Substitutions in a nanobody against UPF0102 protein DCC54_13245

The target was the UPF0102 protein DCC54_13245 from Chloroflexota, or possibly one domain of it.

Target sequence: MRTQQRVGRWGEQAAAEYLEKKGCQILERNFRAERGEVDIIARQDNVLIFVEVKARSSNRYGYPEYSVSPQKRRRLLSAAEKYVLAHPEFSAWRVDVIAVEGETGEAKIVHFENTVEEGSGE

The site comprised a helix, the loop and strand following it, and the acidic C-terminal tail. The binder was a nanobody (VHH) of 118 residues.

Starting sequence: QVQLQESGGGLVQAGGSLRLSCTTSGFISSVLFYSWFRQAPGEEREFVGRILTSDDSTRYADSVKGRFTISRDNAKNTFYLQMNSLKTEDTAVYYCAANARGRNGLYWGQGTQVTVSS

A model of the two together, with the target as the first chain:
């Protein structure tokens, strides 16, 4: 059975710790712009990483939530754009999804890099 | 995609001036801002300044503030870096870049060398 659950403060903390262990610096958490929000903003060198944190399904048929709904995608990209405009010194940026499974103290993390982007549609 | 090409680099004496150009093409209507970066030998690429496409407002790194100016000519799809009061520490490869809506990263030019001699 697949369940999309809101990740609470514990899950966001687990994702932040995972990112720090990978050498990222956490810049902001729960960033809100007028038309969107981002759970975690991190940097690695000159790259900004905008992170959506999600609960994983407890069944083991795979990692079903490496993407986001069209509405959530728009909100993530809108918030990321606002942040990028305010911080032009960064040379790159991406939007990642981190899926968190488990209970406090023993989180299991799956990190999907660069999973939210606008197509080139030209 | 957005394509960028720098021109105008060269050798100049300290205290002198130089203007770099960046010609743009492709889907430039999606560009939110244009930037200049530079990279000195043995150093990481650093931000110089940027200009927003919405209102042409600019921001500069402290090291160049008051000496460098970014401007645009929309009719020519070109933006510029006017560099005045050049110092030997301004010697670097200069890159132009564009940040486009929905793209997670910058489009980059190829770079142009600026050398400031004493």
């Amino acid at each position: 059975m697949r369940t999309q659950q809101r990740v609470g403060r514990w899950g966001e903390q687990a994702a932040a710790e995972y990112l720090e262990k990978k050498g990222c610096q956490i810049l902001e958490r729960n960033f809100r712009a007028e038309r969107g929000e981002v759970d975690i903003i991190a940097r690695q060198d000159n790259v900004l990483i905008f992170v959506e944190v999600k609960a994983r399904s407890s069944n083991r048929y795979g990692y079903p939530e490496y993407s986001v709904s069209p509405q959530k995608r728009r909100r993530l990209l809108s918030a990321a754009e606002k942040y990028v405009l305010a911080h032009p010194e960064f040379s790159a940026w991406r939007v990642d999804v981190i899926a968190v499974e488990g209970e406090t103290g023993e989180a299991k993390i799956v990190h999907f890099e660069n999973t939210v982007e606008e197509g080139s549609g030209e | 995609q957005v394509q960028l090409q720098e021109s105008g680099g060269g050798l100049v004496q300290a205290g002198g001036s130089l203007r770099l150009s960046c010609t743009t093409s492709g889907f430039i209507s999606s560009v939110l801002f244009y930037s200049w970066f530079r990279q000195a030998p043995g150093e990481e690429r650093e931000f110089v300044g940027r200009i927003l496409t919405s209102d042409d407002s600019t921001r500069y790194a402290d090291s160049v503030k008051g000496r460098f100016t970014i401007s645009r000519d929309n009719a020519k799809n070109t933006f510029y870096l006017q560099m005045n009061s050049l110092k030997t520490e301004d010697t670097a490869v200069y890159y132009c870049a564009a940040n486009a809506r929905g793209r997670n990263g910058l489009y980059w030019g190829q770079g142009t060398q600026v050398t400031v001699s004493s």

All structures and binding outcomes were computed, not measured. Residues are numbered sequentially along each chain, not by an antibody scheme. Each variant was made from and compared with the best design so far, the incumbent.

The first variant was F27Q+R101N. In the binder, CDR1 residue Phe27 had no stable target contact, and CDR3 residue Arg101 formed a salt bridge with target Glu81. Computed binding was far weaker, and the starting design was retained. The variant could not be placed reliably on the target. Losing the charge pair may have contributed, as may a change in the shape of CDR1.

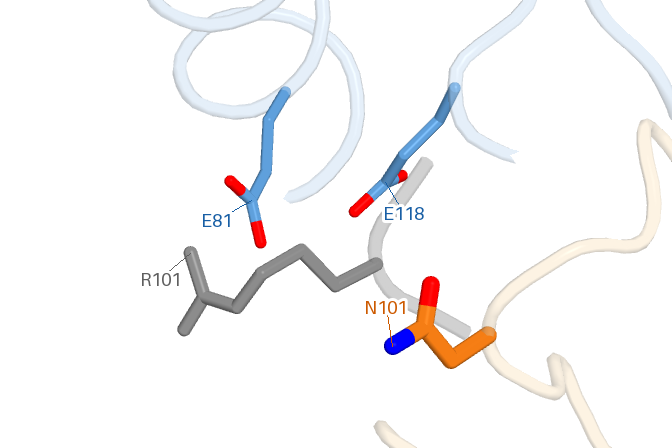
R101N near target Glu81 and Glu118, with the old side chain gray, the new one orange and target residues blue. Dashes in these pictures mark polar contacts in a single prediction; the discussion ignores those that don't recur across predictions.

F33M changed a CDR1 phenylalanine that lay against target Val84, Leu85 and Pro88. It made for a better predicted binder and became the incumbent. Met33 kept the Leu85 and Pro88 contacts. In the binder framework, Phe37 gained packing on target Phe90 and the Arg45 backbone hydrogen-bonded to target Asn46, although Glu44 approached the like-charged target Asp45. The flexible methionine may have let the framework settle closer.

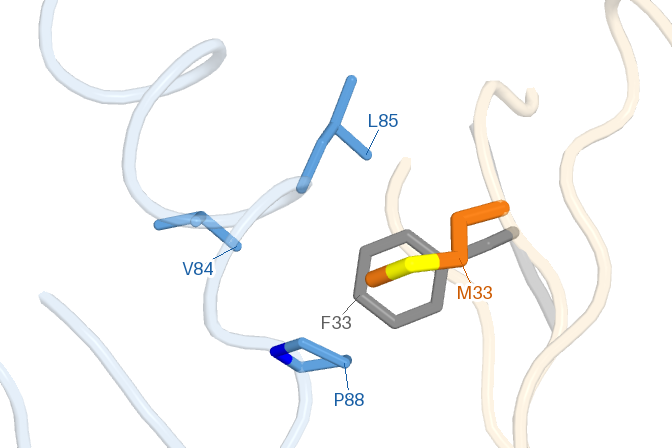
F33M with target Val84, Leu85 and Pro88.

R50H+G102P altered Arg50 in CDR2, which rested on target Pro88, and Gly102 in CDR3, which grazed target Glu81 and Glu118. The pair was a large downgrade to predicted binding and was dropped. No dependable bound arrangement emerged. Proline may have restricted the loop, or histidine may have replaced the long arginine poorly, but the effects were not separated.

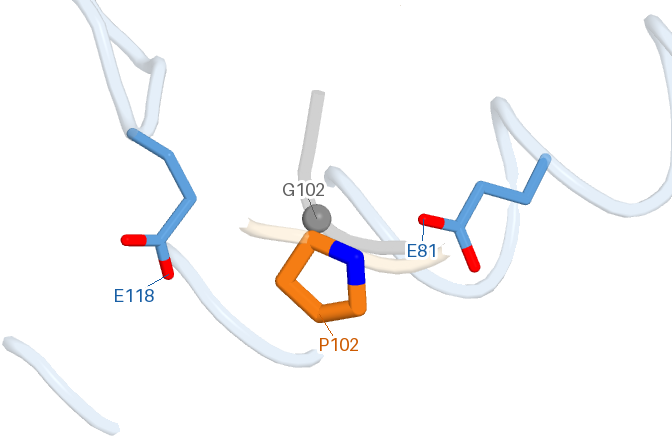
G102P laid onto the earlier design's pose, with target Glu81 and Glu118.

L52W+R101T replaced Leu52 in CDR2, which had no persistent target contact, and Arg101, by now only marginally touching target Glu81. Modelled binding was greatly reduced, leaving the incumbent in place. The variant's position on the target was uncertain. Both variants lacking Arg101 fared badly, suggesting a use for positive charge near this acidic surface, but each carried a second substitution.

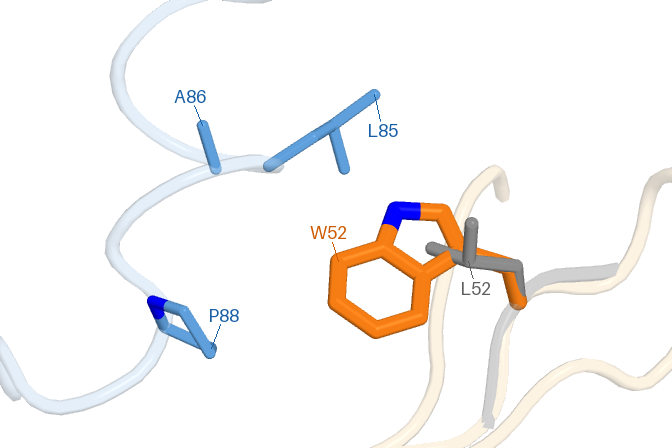
L52W laid onto the earlier design's pose, with target Leu85, Ala86 and Pro88.

A100Y enlarged a CDR3 alanine that lightly touched target Glu81. Computed binding was tighter, and the substitution was carried forward. Tyr100 made no more contact than the alanine had, but binder Asn104 gained a hydrogen bond to target Asn114, and binder Gly105 gained backbone hydrogen bonding to target Trp93. The framework's like-charge approach to target Asp45 disappeared, as did its bond to target Asn46. The benefit was probably indirect, through the conformation of CDR3.

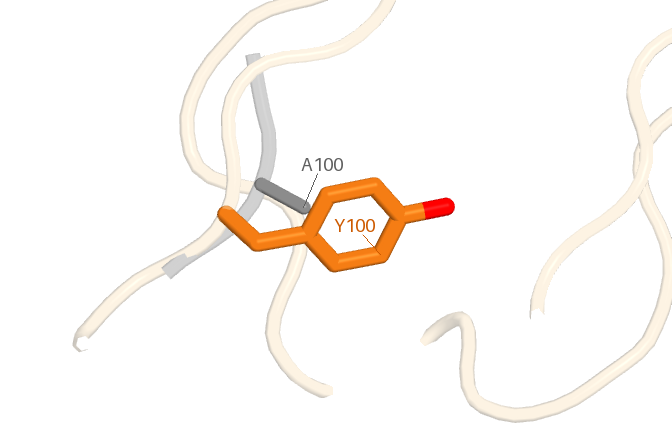
A100Y, with no target residue close enough to be drawn.

L32V shortened a CDR1 leucine that packed against target Glu81 and Leu85. It gave a far worse predicted binder and was rejected. Val32 scarcely reached either residue, binder Gly105 lost a hydrogen bond to target Trp93, and binder Leu106 left target Ala92. Leucine's extra length appeared necessary to reach the helix.

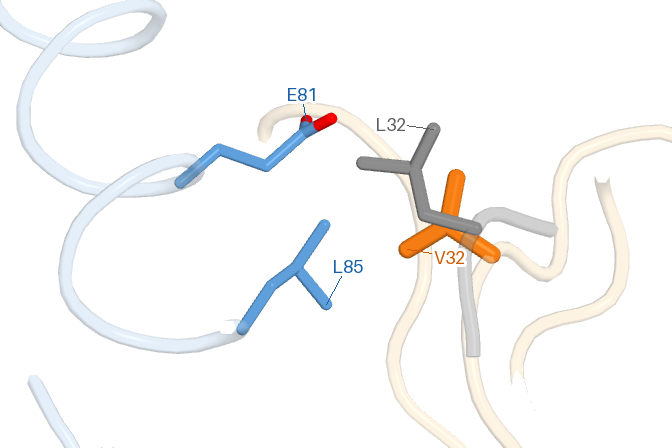
L32V with target Glu81 and Leu85.

G102I added a branched side chain to binder Gly102, whose backbone hydrogen-bonded to target Glu81. This was a large downgrade to modelled binding, and the incumbent stood. Ile102 lay against target Glu118 instead, while contacts with target Glu89, Ala92 and Trp93 were lost elsewhere. Together with the proline variant, this suggested that the loop needed glycine's small size or backbone freedom.

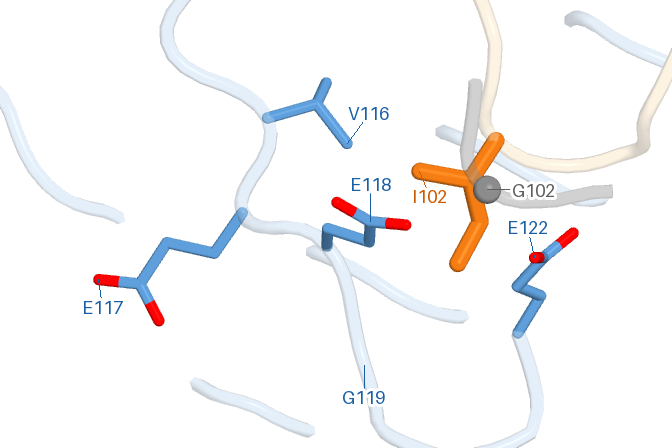
G102I with the old binder laid onto the new pose, showing target Val116, Glu117, Glu118, Gly119 and Glu122.

R59N+Y100R changed Arg59 in CDR2, which hydrogen-bonded to the backbone of target Ala86 and rested on target Pro88, and Tyr100, which grazed target Glu81. Predicted binding was reduced, and neither substitution was kept. Asn59 lost the hydrogen bond and hardly reached Pro88. Arg100 formed a salt bridge with target Glu122, and nearby CDR3 residues gained contacts with target Glu118 and Arg94. These gains apparently did not offset the loss of Arg59, Tyr100 or both.

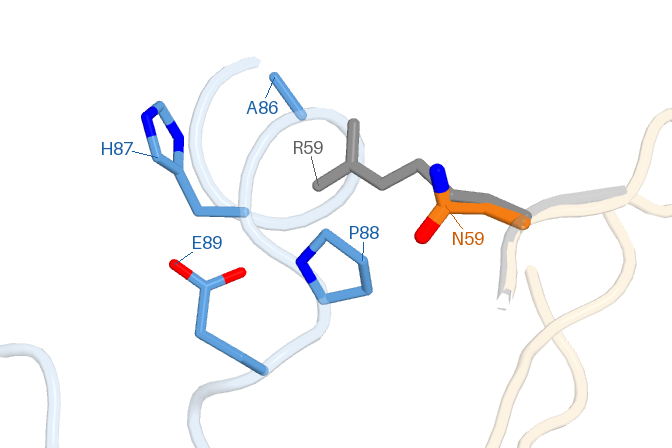
R59N with target Ala86, His87, Pro88 and Glu89.

N99L+N104S altered two CDR3 asparagines. Asn99 only brushed target Val84 and Trp93, whereas Asn104 packed on target Trp93 and Glu117 and hydrogen-bonded to target Asn114 and the Val116 backbone. Computed binding was tighter, and this variant became the incumbent. Leu99 packed against target Val84, Leu85 and Trp93, and Ser104 kept the Trp93 and Val116 contacts. Binder Gly105 lost its bond to the target Trp93 backbone, and binder Leu106 left target Ala92. Covering a hydrophobic patch with leucine was a plausible benefit, although neither substitution was tested alone.

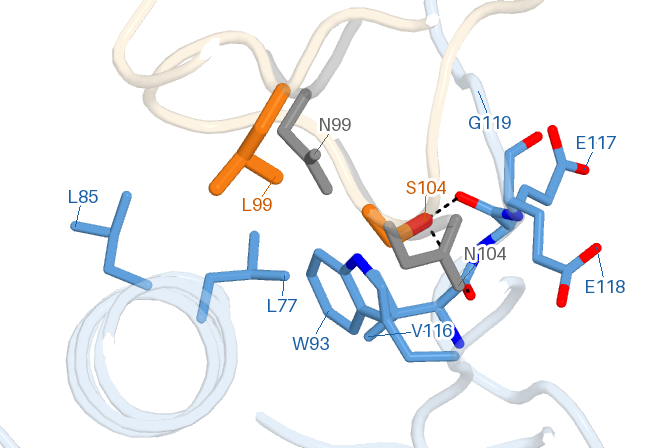
N99L+N104S with target Leu77, Leu85, Trp93 and Val116 through Gly119.

S104N+Y107S replaced binder Ser104, which contacted target Trp93 and Val116, and Tyr107 in CDR3, which lay on target Gly119 and hydrogen-bonded to the target Ser120 backbone. The pair made for a far worse predicted binder and was discarded. Asn104 hydrogen-bonded to target Trp93, Val116 and Glu118, and binder Arg103 gained a salt bridge with Glu118. However, Ser107 made no lasting contact, and binder Gly105 lost its bond to Trp93. Losing the tyrosine's hold on the tail may have outweighed the gains.

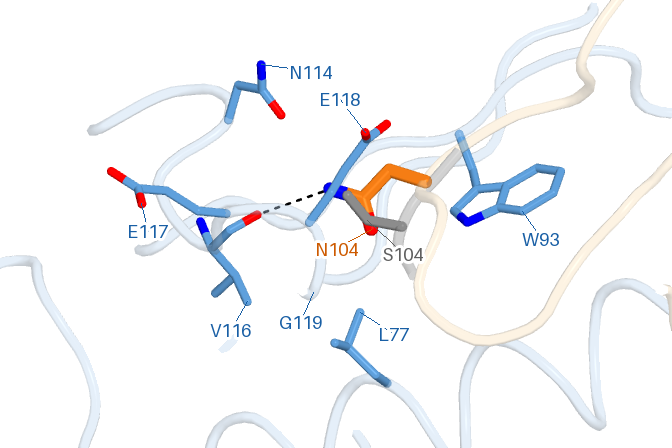
S104N with target Leu77, Trp93, Asn114 and Val116 through Gly119.

R50Y put an aromatic ring where binder Arg50 rested on target Pro88. It amounted to a large downgrade in predicted binding and was not kept. Tyr50 contacted target Leu85 and Pro88, but the binder shifted, separating its Met33, Phe37 and Leu99 from target Pro88, Glu89 and Val84, respectively. As the histidine variant had also suggested, a rigid ring may fit here less well than a flexible arginine.

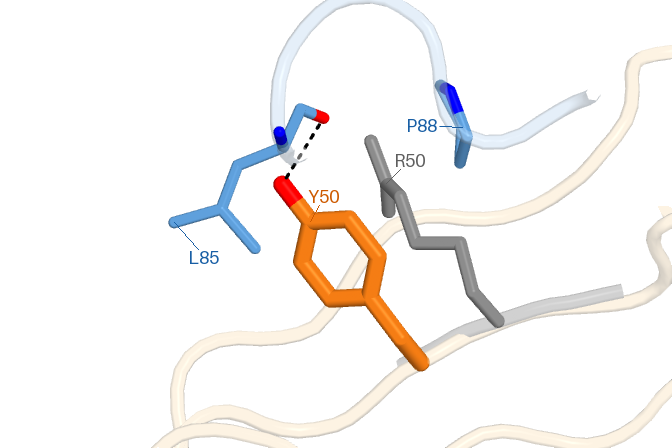
R50Y with target Leu85 and Pro88.

L99F+S104L enlarged binder Leu99, which sat against target Val84, Leu85 and Trp93, and binder Ser104, which contacted target Trp93 and Val116. Modelled binding was reduced, so the incumbent remained. Phe99 kept the leucine's partners and added target Glu81, while Leu104 exchanged the serine's contacts for target Leu77. Binder Leu32, Phe37 and Gly105 all lost contacts. The added bulk may have displaced neighbors, and leucine could not supply serine's side-chain hydrogen bond.

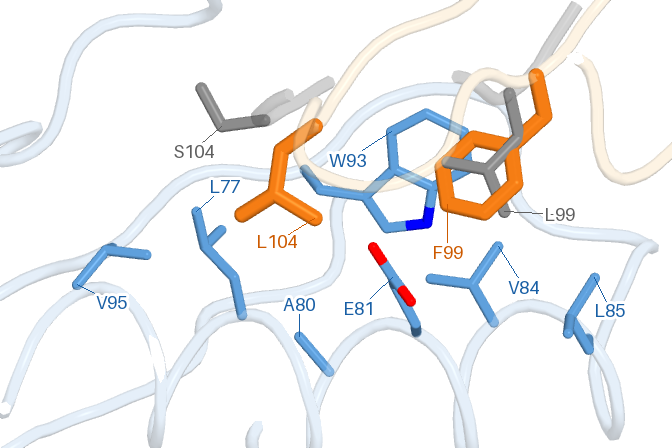
L99F+S104L with target residues including Leu77, Glu81, Val84, Leu85 and Trp93.

S104K+Y107L changed binder Ser104, beside target Trp93 and Val116, and binder Tyr107, on target Gly119 and Ser120. Computed binding was weaker, and the variant was set aside. Lys104 hydrogen-bonded to target Trp93, Asn114 and Glu118, but Leu107 found no stable partner. The binder moved, drawing its Leu99 off target Val84 and Leu85 and its Phe37 off target Phe90. New polar contacts seemed a poor exchange for this packing, whichever substitution caused the movement.

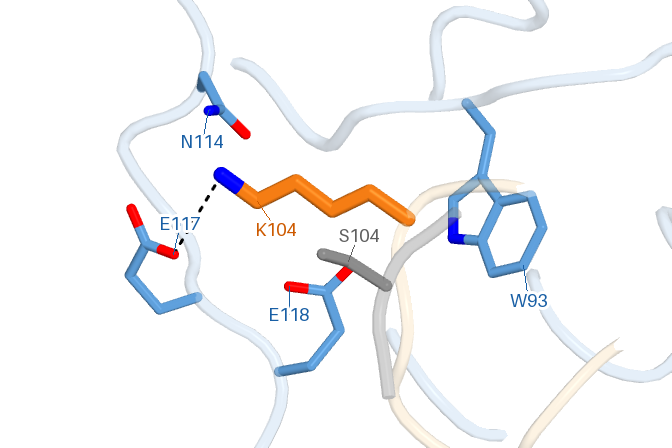
S104K with the old binder laid onto the new pose, showing target Trp93, Asn114, Glu117 and Glu118.

G105I replaced a CDR3 glycine whose backbone hydrogen-bonded to target Trp93. It produced a worse predicted binder, and glycine was retained. Ile105 had no consistent target contact, and binder Leu99 lost its packing on target Val84. The branched side chain probably disfavored the backbone geometry needed for the hydrogen bond.

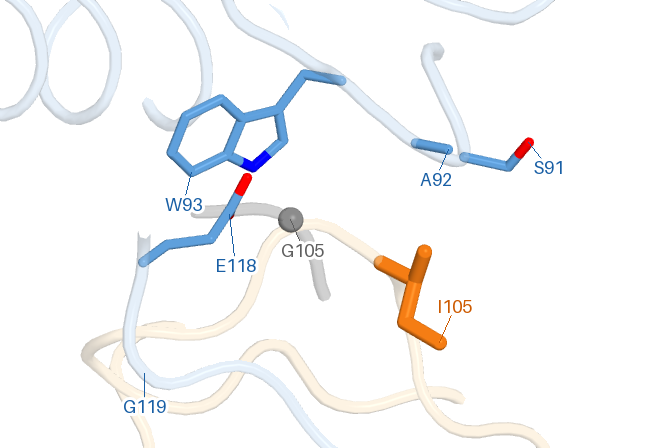
G105I with target Ser91, Ala92, Trp93, Glu118 and Gly119.

L99Y substituted the binder leucine lying against target Val84, Leu85 and Trp93. It was a downgrade to predicted binding and was not adopted. Tyr99 kept these partners, and other CDR3 residues gained polar contacts with target Glu81 and Trp93. However, binder Phe37 left target Glu89 and Phe90, and binder Gly102 lost its bond to Glu81. Consistent with the phenylalanine variant, an aromatic ring seemed too large to fit without disturbing other contacts.

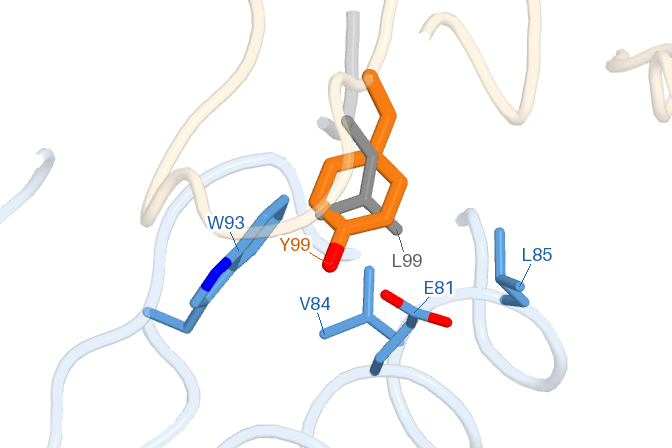
L99Y with target Glu81, Val84, Leu85 and Trp93.

R103L removed a CDR3 arginine that made glancing contact with target Glu81 and Trp93. Predicted binding was essentially unchanged, and the incumbent was kept. Leu103 only brushed those residues and target Glu118 and Gly119, suggesting that this side chain contributed little.

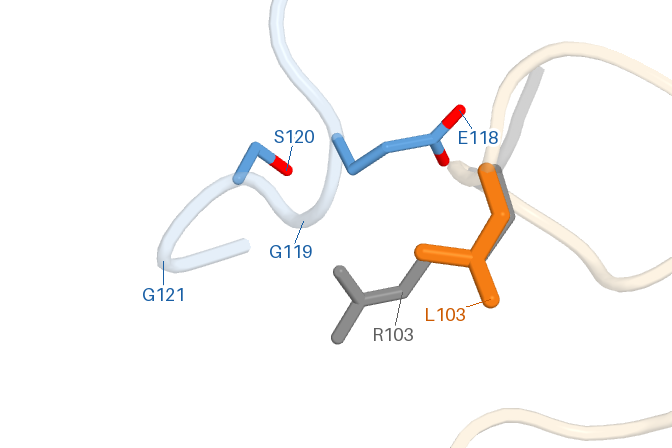
R103L with target Glu118, Gly119, Ser120 and Gly121.

The best design overall carried F33M+N99L+A100Y+N104S. It was predicted to bind far better than the starting design, and its interface was modelled with confidence.

Final sequence: QVQLQESGGGLVQAGGSLRLSCTTSGFISSVLMYSWFRQAPGEEREFVGRILTSDDSTRYADSVKGRFTISRDNAKNTFYLQMNSLKTEDTAVYYCAALYRGRSGLYWGQGTQVTVSS

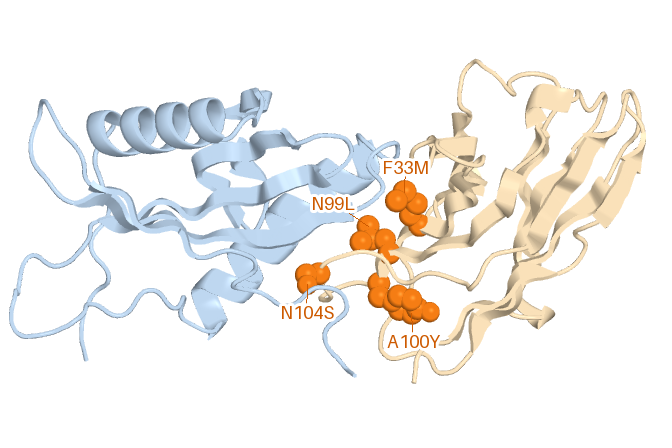
The final complex, with the target pale blue, the binder pale orange and side chains that differ from the start as orange spheres.

The predictions favored medium-sized, nonaromatic hydrophobic side chains against the target patch of Val84, Leu85, Pro88 and Trp93, supplied by binder Leu32, Met33 and Leu99. The binder's long Arg50 and Arg59 side chains flanked target Pro88, while its framework Phe37, Phe47 and Trp108 covered the target loop from Pro88 to Ser91. In CDR3, the predictions favored glycines at 102 and 105 for backbone hydrogen bonding, and tyrosine at 100, probably for loop shape. Support for binder Arg59, Arg101, a small polar Ser104 and an aromatic Tyr107 on the target tail came only from paired substitutions, and position 103 tolerated leucine. The changes to avoid were shortening residue 32, placing rings at 50 or 99, adding bulk at either glycine, and gaining salt bridges or hydrogen bonds at the expense of the central packing.